User: The target is lipopolysaccharide core biosynthesis glycosyltransferase waaE from Bacteroidota.

Target sequence: MKISVVINTYNAEKHLQAVLETVKDFDEIVICDMYSTDKTIDIATKYNCKIVYHQNTGYAEPARNFAISQAKNEWILVIDADETIPPKLKKYLYSIIETPDLGGVYIPFKNYFMNKWIRSAYPDYKLRFFRKEGAFWPPEVHSTVKVQGKIIKVPRNQTNLASEHLANDPITTILQKNNTYSTAEIVRKKDKKITWFLLICSPFFWFIKFYFIKKGFLDGKRGFIFAVLKSQYKFLCLAKVYEYQSLNNRKNEDLRD

Starting minibinder: SLREAVIEALDNKDFLEAAIILLFADDYDGWFSEYHHGHDDDDSEEVDDELVEELVDRLFAAL

Folding the sequences together gives this model.
């Protein structure tokens, strides 16, 4: 009784069974469901899961601490309802839980684009394995857990130790997310001076990083398209900050008169 | 930390070093792994865009 798997769910019928098959042999599975209306609960009841409920907050982070609190074991493995745990990763996690002063472990993830693994998104480390005691997950979008003790990383060079992220966003969805998230970034960067040099060079830097350094070129046209989409997101963040500043400066000038 | 290493390189006007650190950021702590205690820093790539912007700004100012 050493590791509890914790999964926040909302309308997760597409991938949940595949995920549960990979974690059914862990000591405990806790499903924190946000009142799904599809077959999610039916699927979960076929496995030996502890099912609890939390109000729907639109995304998982506000419910993470509640879900973790429902787990009984010392070690917590948090995964999304579309993330699998390969057998070698399970074995690795059980082999390290007695390491002195170990508080957390970064897990590498394989991400997919156009139905194939995309190298430039690997290893995509996430802090998802940690001691329950002293852990706290901030409720903000894209937050990660705060833990006590030593933090290590699963070796990235052994790709069979990586979790697989089964969800595979089409370009339409990626663009919608880029639009939403770039708007959210305006507040954080509202005072940034937006120069011609920044507008040109920052997106170019990110393209070089994803296409050449992270070896996107090994994925052919898919890798090029993915790197352009990453670069486009960084450009949108800067462009929207400039637009916001331009409109606010006009408003301030209007108020002075 | 990654942020400290980048800022130190930029303070010394070692723009190539700063760029190399940021290009390989997802491997940085892996090569020089150190013990971390409930740290405030996040090694995630989301924070890196501010450091990239700082590199670009300081490089332009030096030209």
């Amino acid at each position: 009784m050493k590791i509890s798997v914790v999964i926040n769910t909302y309308n997760a019928e597409k991938h949940l069974q595949a995920v549960l098959e990979t974690v059914k042999d862990f000591d405990e599975i806790v499903i924190c469901d946000m009142y799904s209306t599809d077959k999610t609960i039916d699927i979960a009841t076929k496995y030996n899961c502890k099912i609890v409920y939390h109000q729907n907050t639109g995304y998982a982070e506000p419910a993470r601490n509640f879900a973790i609190s429902q787990a009984k074991n010392e070690w917590i493995l948090v995964i999304d309802a579309d993330e699998t745990i390969p057998p070698k990763l399970k074995k690795y996690l059980y082999s390290i839980i007695e390491t002195p002063d170990l508080g957390g472990v970064y897990i590498p993830f394989k991400n997919y684009f156009m139905n194939k693994w995309i190298r430039s998104a690997y290893p995509d480390y996430k802090l998802r394995f940690f001691r329950k005691e002293g852990a706290f997950w901030p409720p903000e979008v894209h937050s990660t857990v705060k833990v006590q003790g030593k933090i290590i990383k699963v070796p990235r060079n052994q790709t069979n130790l990586a979790s697989e992220h089964l969800a595979n966003d089409p370009i339409t969805t990626i663009l919608q997310k880029n639009n939403t998230y770039s708007t959210a970034e305006i507040v954080r960067k509202k005072d940034k001076k937006i120069t011609w040099f920044l507008l040109i060079c920052s997106p170019f830097f990110w393209f070089i990083k994803f296409y050449f350094i992270k070896k996107g070129f090994l994925d052919g046209k898919r890798g090029f398209i993915f790197a352009v989409l990453k670069s486009q997101y960084k450009f949108l963040c800067l462009a929207k900050v400039y637009e916001y500043q331009s409109l606010n400066n006009r408003k301030n000038e209007d108020l002075r008169d | 930390s990654l942020r400290e290493a980048v800022i130190e390189a930029l303070d010394n006007k070692d723009f190539l070093e700063a760029a190399i650190i940021l290009l390989f950021a997802d491997d940085y702590d892996g090569w020089f792994s150190e013990y971390h205690h409930g740290h405030d820093d996040d090694d995630s790539e989301e924070v890196d865009d501010e450091l990239v912007e700082e590199l670009v700004d300081r490089l332009f100012a030096a030209l």

All structures and binding changes here are computed predictions, unconfirmed by measurement.

Does mutating the binder's Asp57 to Glu disrupt association with the target?

Reply: Asp57, in helix 3, has no assignable contacts because the starting binder cannot be placed reliably. The mutation is predicted to promote association. Glu57 forms a salt bridge with target Lys192, probably helped by its longer reach. This mutant becomes the parent sequence.

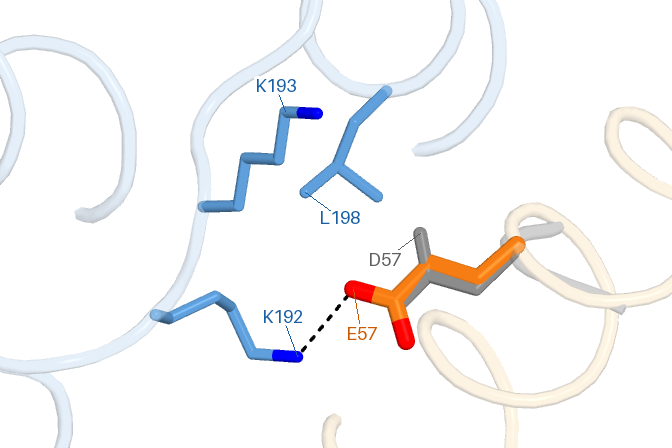
Asp57 to Glu, with the old side chain gray, the new one orange, and target Lys192, Lys193 and Leu198 blue. Only one of the repeated predictions is pictured each time, with dashes for its possible hydrogen bonds; only those that persist from model to model count as bonds in the text.

User: Would you expect Leu59 to Arg to destabilise the complex?

Reply: Leu59, in helix 3, grazes target Phe197. Yes, strong destabilisation is predicted. No reliable binding arrangement emerges, perhaps because a charge suits this hydrophobic spot poorly.

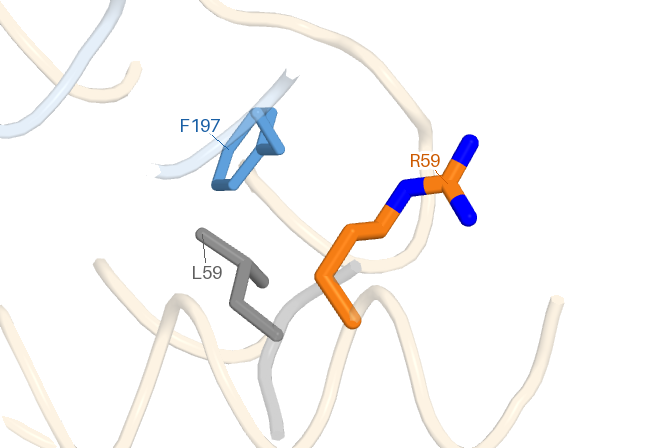
Leu59 to Arg, with target Phe197.

User: Does Leu22 to Met leave affinity intact?

Reply: Leu22, in helix 2, rests against target Phe205 and makes a backbone hydrogen bond to target Lys209. No, predicted affinity drops. The binder's placement becomes uncertain, suggesting that branched leucine fits better than flexible methionine.

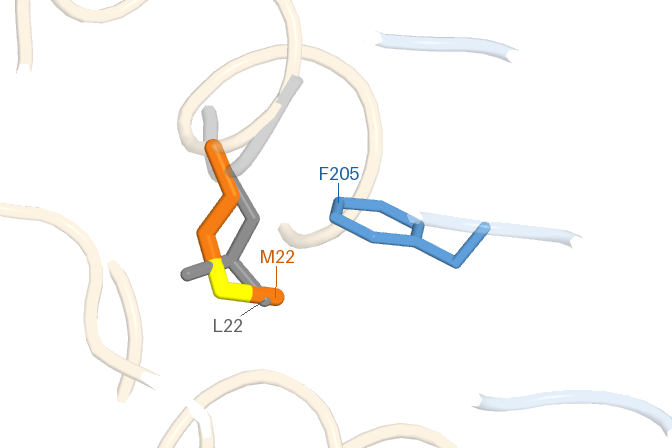
Leu22 to Met, with target Phe205.

User: How does Phe32 to Thr change affinity?

Reply: Loop residue Phe32 touches target Asn111, Ala121, His165 and Phe226, with a backbone hydrogen bond to His165. Predicted affinity stays about the same. The binder shifts and Thr32 has no lasting partner, so the contacts do not explain this tolerance. The parent sequence keeps Phe32.

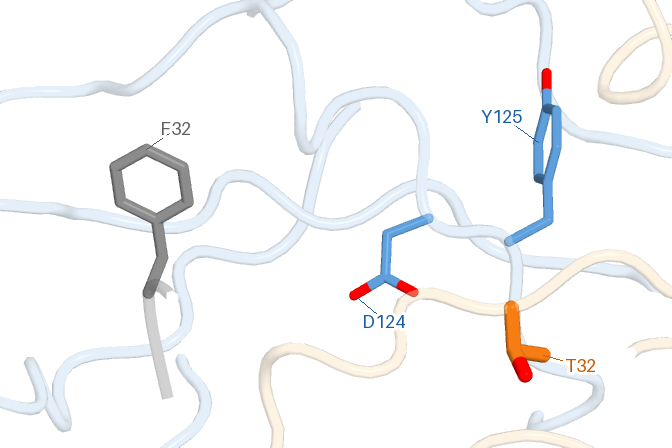
Phe32 to Thr, with target Asp124 and Tyr125 and the old binder overlaid on the new pose.

User: Is Asp27 to Leu an improvement or a regression?

Reply: Asp27, in the loop, forms a salt bridge with target Lys214. The mutant is a large predicted regression. It has no dependable placement, possibly because leucine cannot pair with the positive charges nearby.

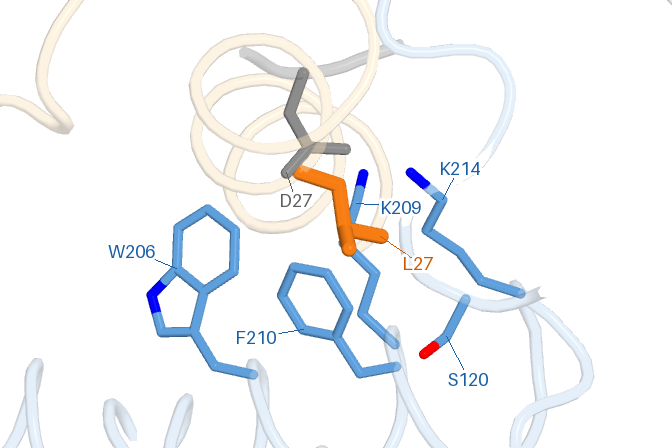
Asp27 to Leu, overlaid on the earlier pose, with target Ser120, Trp206, Lys209, Phe210 and Lys214.

User: Does Ser33 to Gly raise, lower or preserve binding?

Reply: Loop residue Ser33 brushes target Asp80, His165 and Lys177. The mutation raises predicted binding. The binder shifts, and Gly33 makes no steady contact, so the benefit may come from backbone shapes that glycine allows. Gly33 joins the parent sequence.

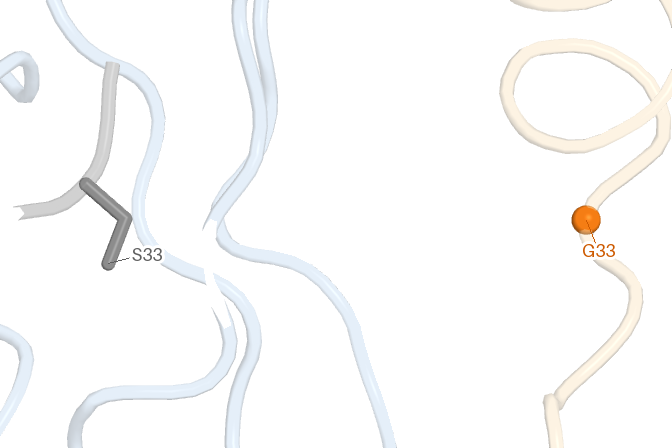
Ser33 to Gly, with the old binder overlaid on the new pose.

User: Does Asp27 to Trp disrupt association?

Reply: In the new parent sequence, Asp27 has no consistent target partner. Yes, modelled association is severely disrupted. The mutant cannot be placed confidently, and no lost Asp27 contact accounts for that.

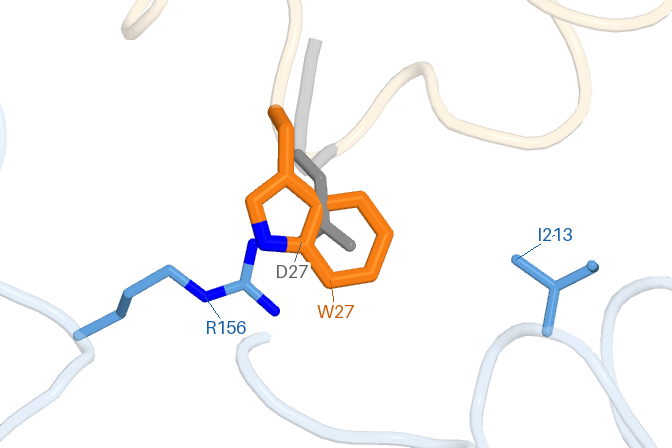
Asp27 to Trp, with target Arg156 and Ile213.

User: Would you expect Glu45 to Lys to destabilise the complex?

Reply: Glu45, in helix 3, makes no persistent target contact. No, predicted stability stays about the same. Lys45 is similarly unengaged, which may explain the tolerance. Target Arg188 trades its salt bridge from binder Glu50 to Glu46, and binder Leu63 meets target Phe197. The parent sequence retains Glu45.

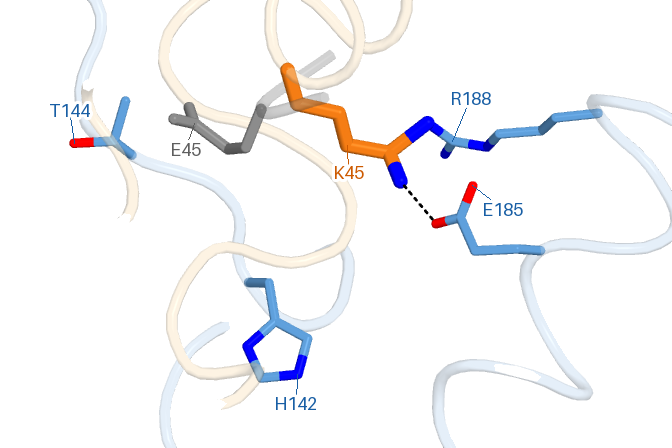
Glu45 to Lys, with target His142, Thr144, Glu185 and Arg188.

User: Does Asp48 to Thr leave affinity intact?

Reply: Asp48, in helix 3, lightly touches target Trp206. No, computed affinity drops sharply. The binder sits differently and Thr48 finds no stable partner, though losing so faint a contact hardly explains the drop.

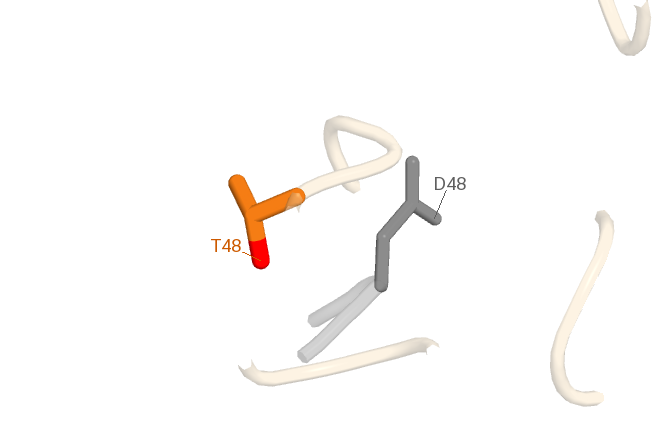
Asp48 to Thr, with the old binder overlaid on the new pose.

User: How does Leu23 to Trp change affinity?

Reply: Leu23, in helix 2, nestles against target Phe205, Lys209 and Ile213. The mutation is expected to lower affinity greatly. No convincing arrangement remains, probably because tryptophan is too bulky for this space.

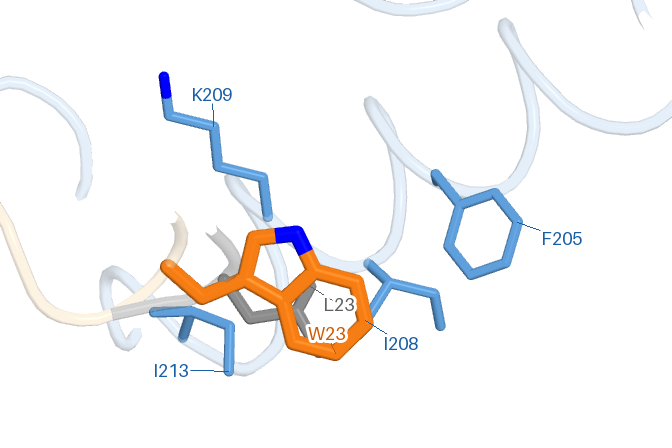
Leu23 to Trp, with target Phe205, Ile208, Lys209 and Ile213.

User: Is Asp49 to Asn an improvement or a regression?

Reply: Asp49, in helix 3, forms a salt bridge with target Lys189, touches target Lys234 and lies near the like-charged target Glu185. The prediction is a large regression, with no reliable placement. Asparagine keeps the size but loses the charge, suggesting that the salt bridge outweighs the nearby repulsion.

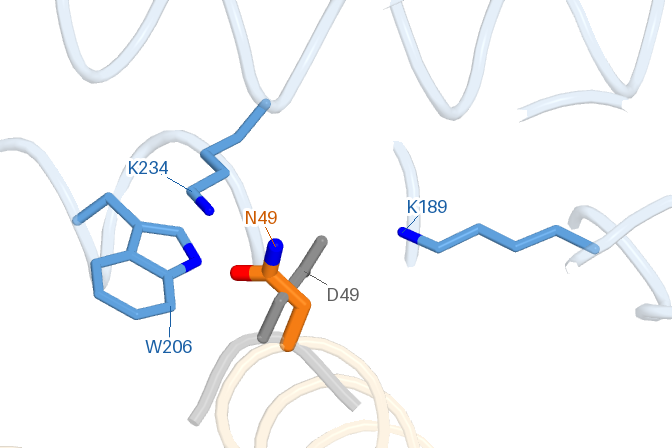
Asp49 to Asn, overlaid on the earlier pose, with target Lys189, Trp206 and Lys234.

User: Does Asp27 to Ala raise, lower or preserve binding?

Reply: Asp27 still lacks a steady target partner. The mutation greatly lowers predicted binding and leaves the binder's position unresolved. Since small alanine fares like leucine and tryptophan, losing aspartate's charge or its influence on loop shape is a likelier cause than crowding.

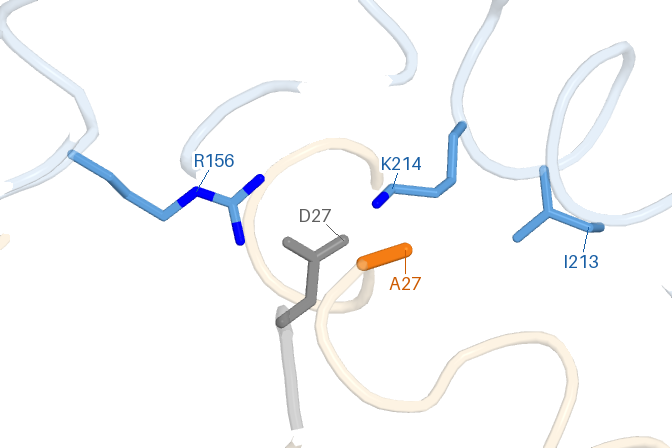
Asp27 to Ala, with target Arg156, Ile213 and Lys214.

User: Does Ala19 to Val disrupt association?

Reply: Ala19, in helix 2, just reaches target Phe205. Yes, severe disruption is predicted, and no trustworthy complex emerges. Valine's branched side chain may crowd the site or suit the helix less well.

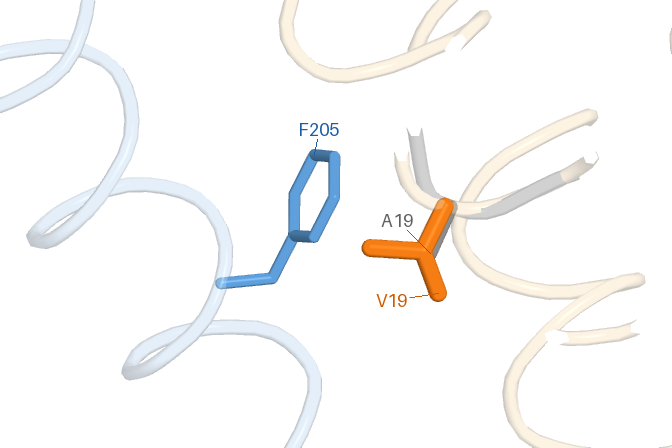
Ala19 to Val, with target Phe205.

User: Would you expect Phe24 to Tyr to destabilise the complex?

Reply: Phe24, in helix 2, lies against target Ile213. No, the complex is predicted to be stabilised. Tyr24 keeps that contact, while binder Asp26 gains one with target Tyr125. The hydroxyl has no evident target partner, so its benefit may be indirect. Tyr24 is carried forward.

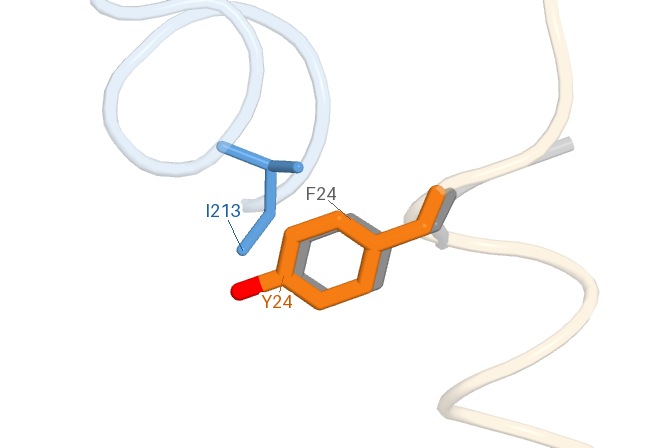
Phe24 to Tyr, with target Ile213.

User: Does Gly30 to Tyr leave affinity intact?

Reply: Loop residue Gly30 makes backbone hydrogen bonds to target Asp124 and Lys230. No, predicted affinity falls steeply. The binder shifts, Tyr30 holds no steady contact, and binder Asp26 exchanges salt bridges to target Lys153 and Arg156 for one to Lys214. Other new salt bridges do not compensate, suggesting that the loop needs glycine's small size or flexibility.

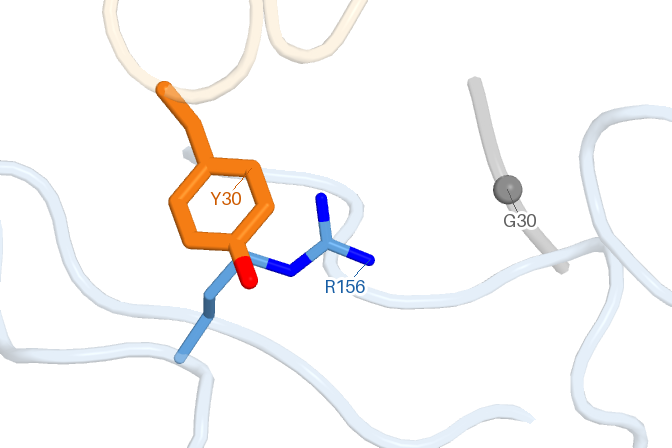
Gly30 to Tyr, with target Arg156 and the old binder overlaid on the new pose.

User: How does Phe32 to Tyr change affinity?

Reply: Phe32 now sits against target Ile174, Phe226, Leu229 and Lys230. The mutation lowers predicted affinity. The binder moves and Tyr32 loses those contacts, perhaps because its hydroxyl fits this largely nonpolar patch poorly. Threonine's tolerance comes from an earlier parent sequence with a different pose, so the preference may depend on context.

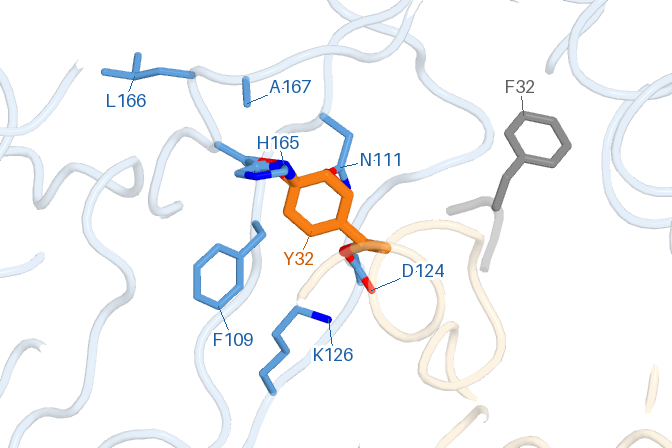
Phe32 to Tyr, with target residues including Phe109, Asn111 and His165 and the old binder overlaid on the new pose.

User: Is Asp48 to Ile an improvement or a regression?

Reply: Asp48 now only skims target Arg188. The mutant is a predicted improvement. Ile48 packs against target Trp206, plausibly offering nonpolar surface that the smaller, more polar threonine lacks. In the binder's loop, Asp27 takes over target Tyr125 and Lys153 from Asp26 and gives up a salt bridge to target Lys214. Ile48 enters the parent sequence.

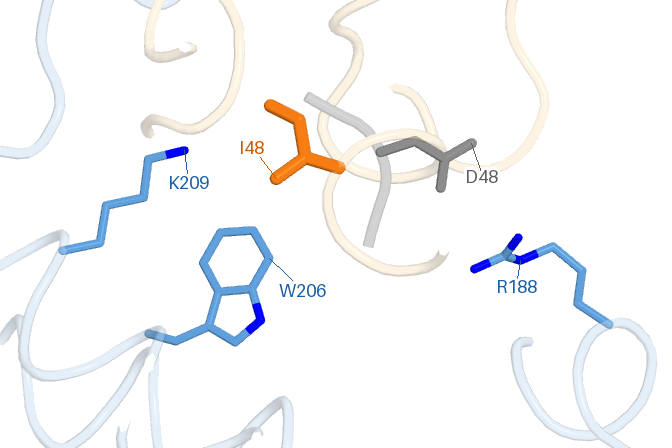
Asp48 to Ile, with target Arg188, Trp206 and Lys209.

User: Which design ranks best overall?

Reply: The one combining Asp57 to Glu, Ser33 to Gly, Phe24 to Tyr and Asp48 to Ile. It is predicted to bind far better than the start, with a confidently modelled interface.

Its sequence is: SLREAVIEALDNKDFLEAAIILLYADDYDGWFGEYHHGHDDDDSEEVIDELVEELVERLFAAL

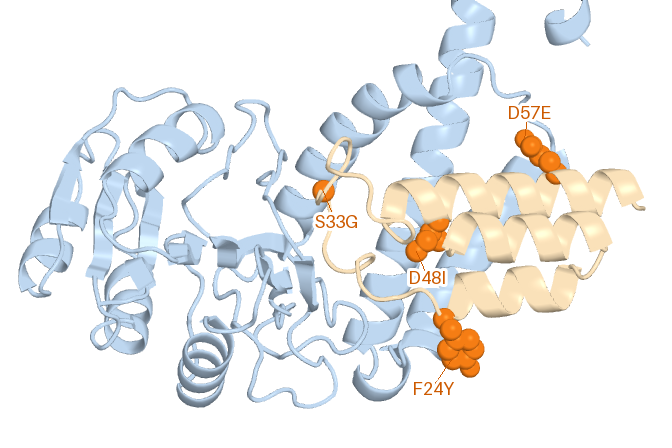
The whole final complex, with the target pale blue, the binder pale orange, and side chains differing from the start as orange spheres.

User: What does this target want from a binder?

Reply: The predictions favor hydrophobic helix faces bordered by acidic residues. In helix 2, Leu22, Leu23 and Tyr24 together cover target Phe205, Lys209 and Ile213, with small alanine preferred at binder position 19. In helix 3, Ile48 meets target Trp206, while Val56, Leu59 and Phe60 gather around target Phe197. Binder Asp49, Glu53 and Glu57 supply negative charge for the target's patch of Arg188, Lys189 and Lys192.

In the binder's loop, the predictions favor Asp27, which in the best design pairs with target Lys153 and Arg156, and glycines at 30 and 33, whose backbones hydrogen-bond to target Lys230 and His142. The binder's aromatic Trp31 and Phe32 lie against target Ile174 and Phe226.

They argue against hydrophobic replacements at binder position 27, removing the charge at 49 and adding bulk at 19, 23 or 30, as well as methionine at 22, tyrosine at 32, threonine at 48 and arginine at 59.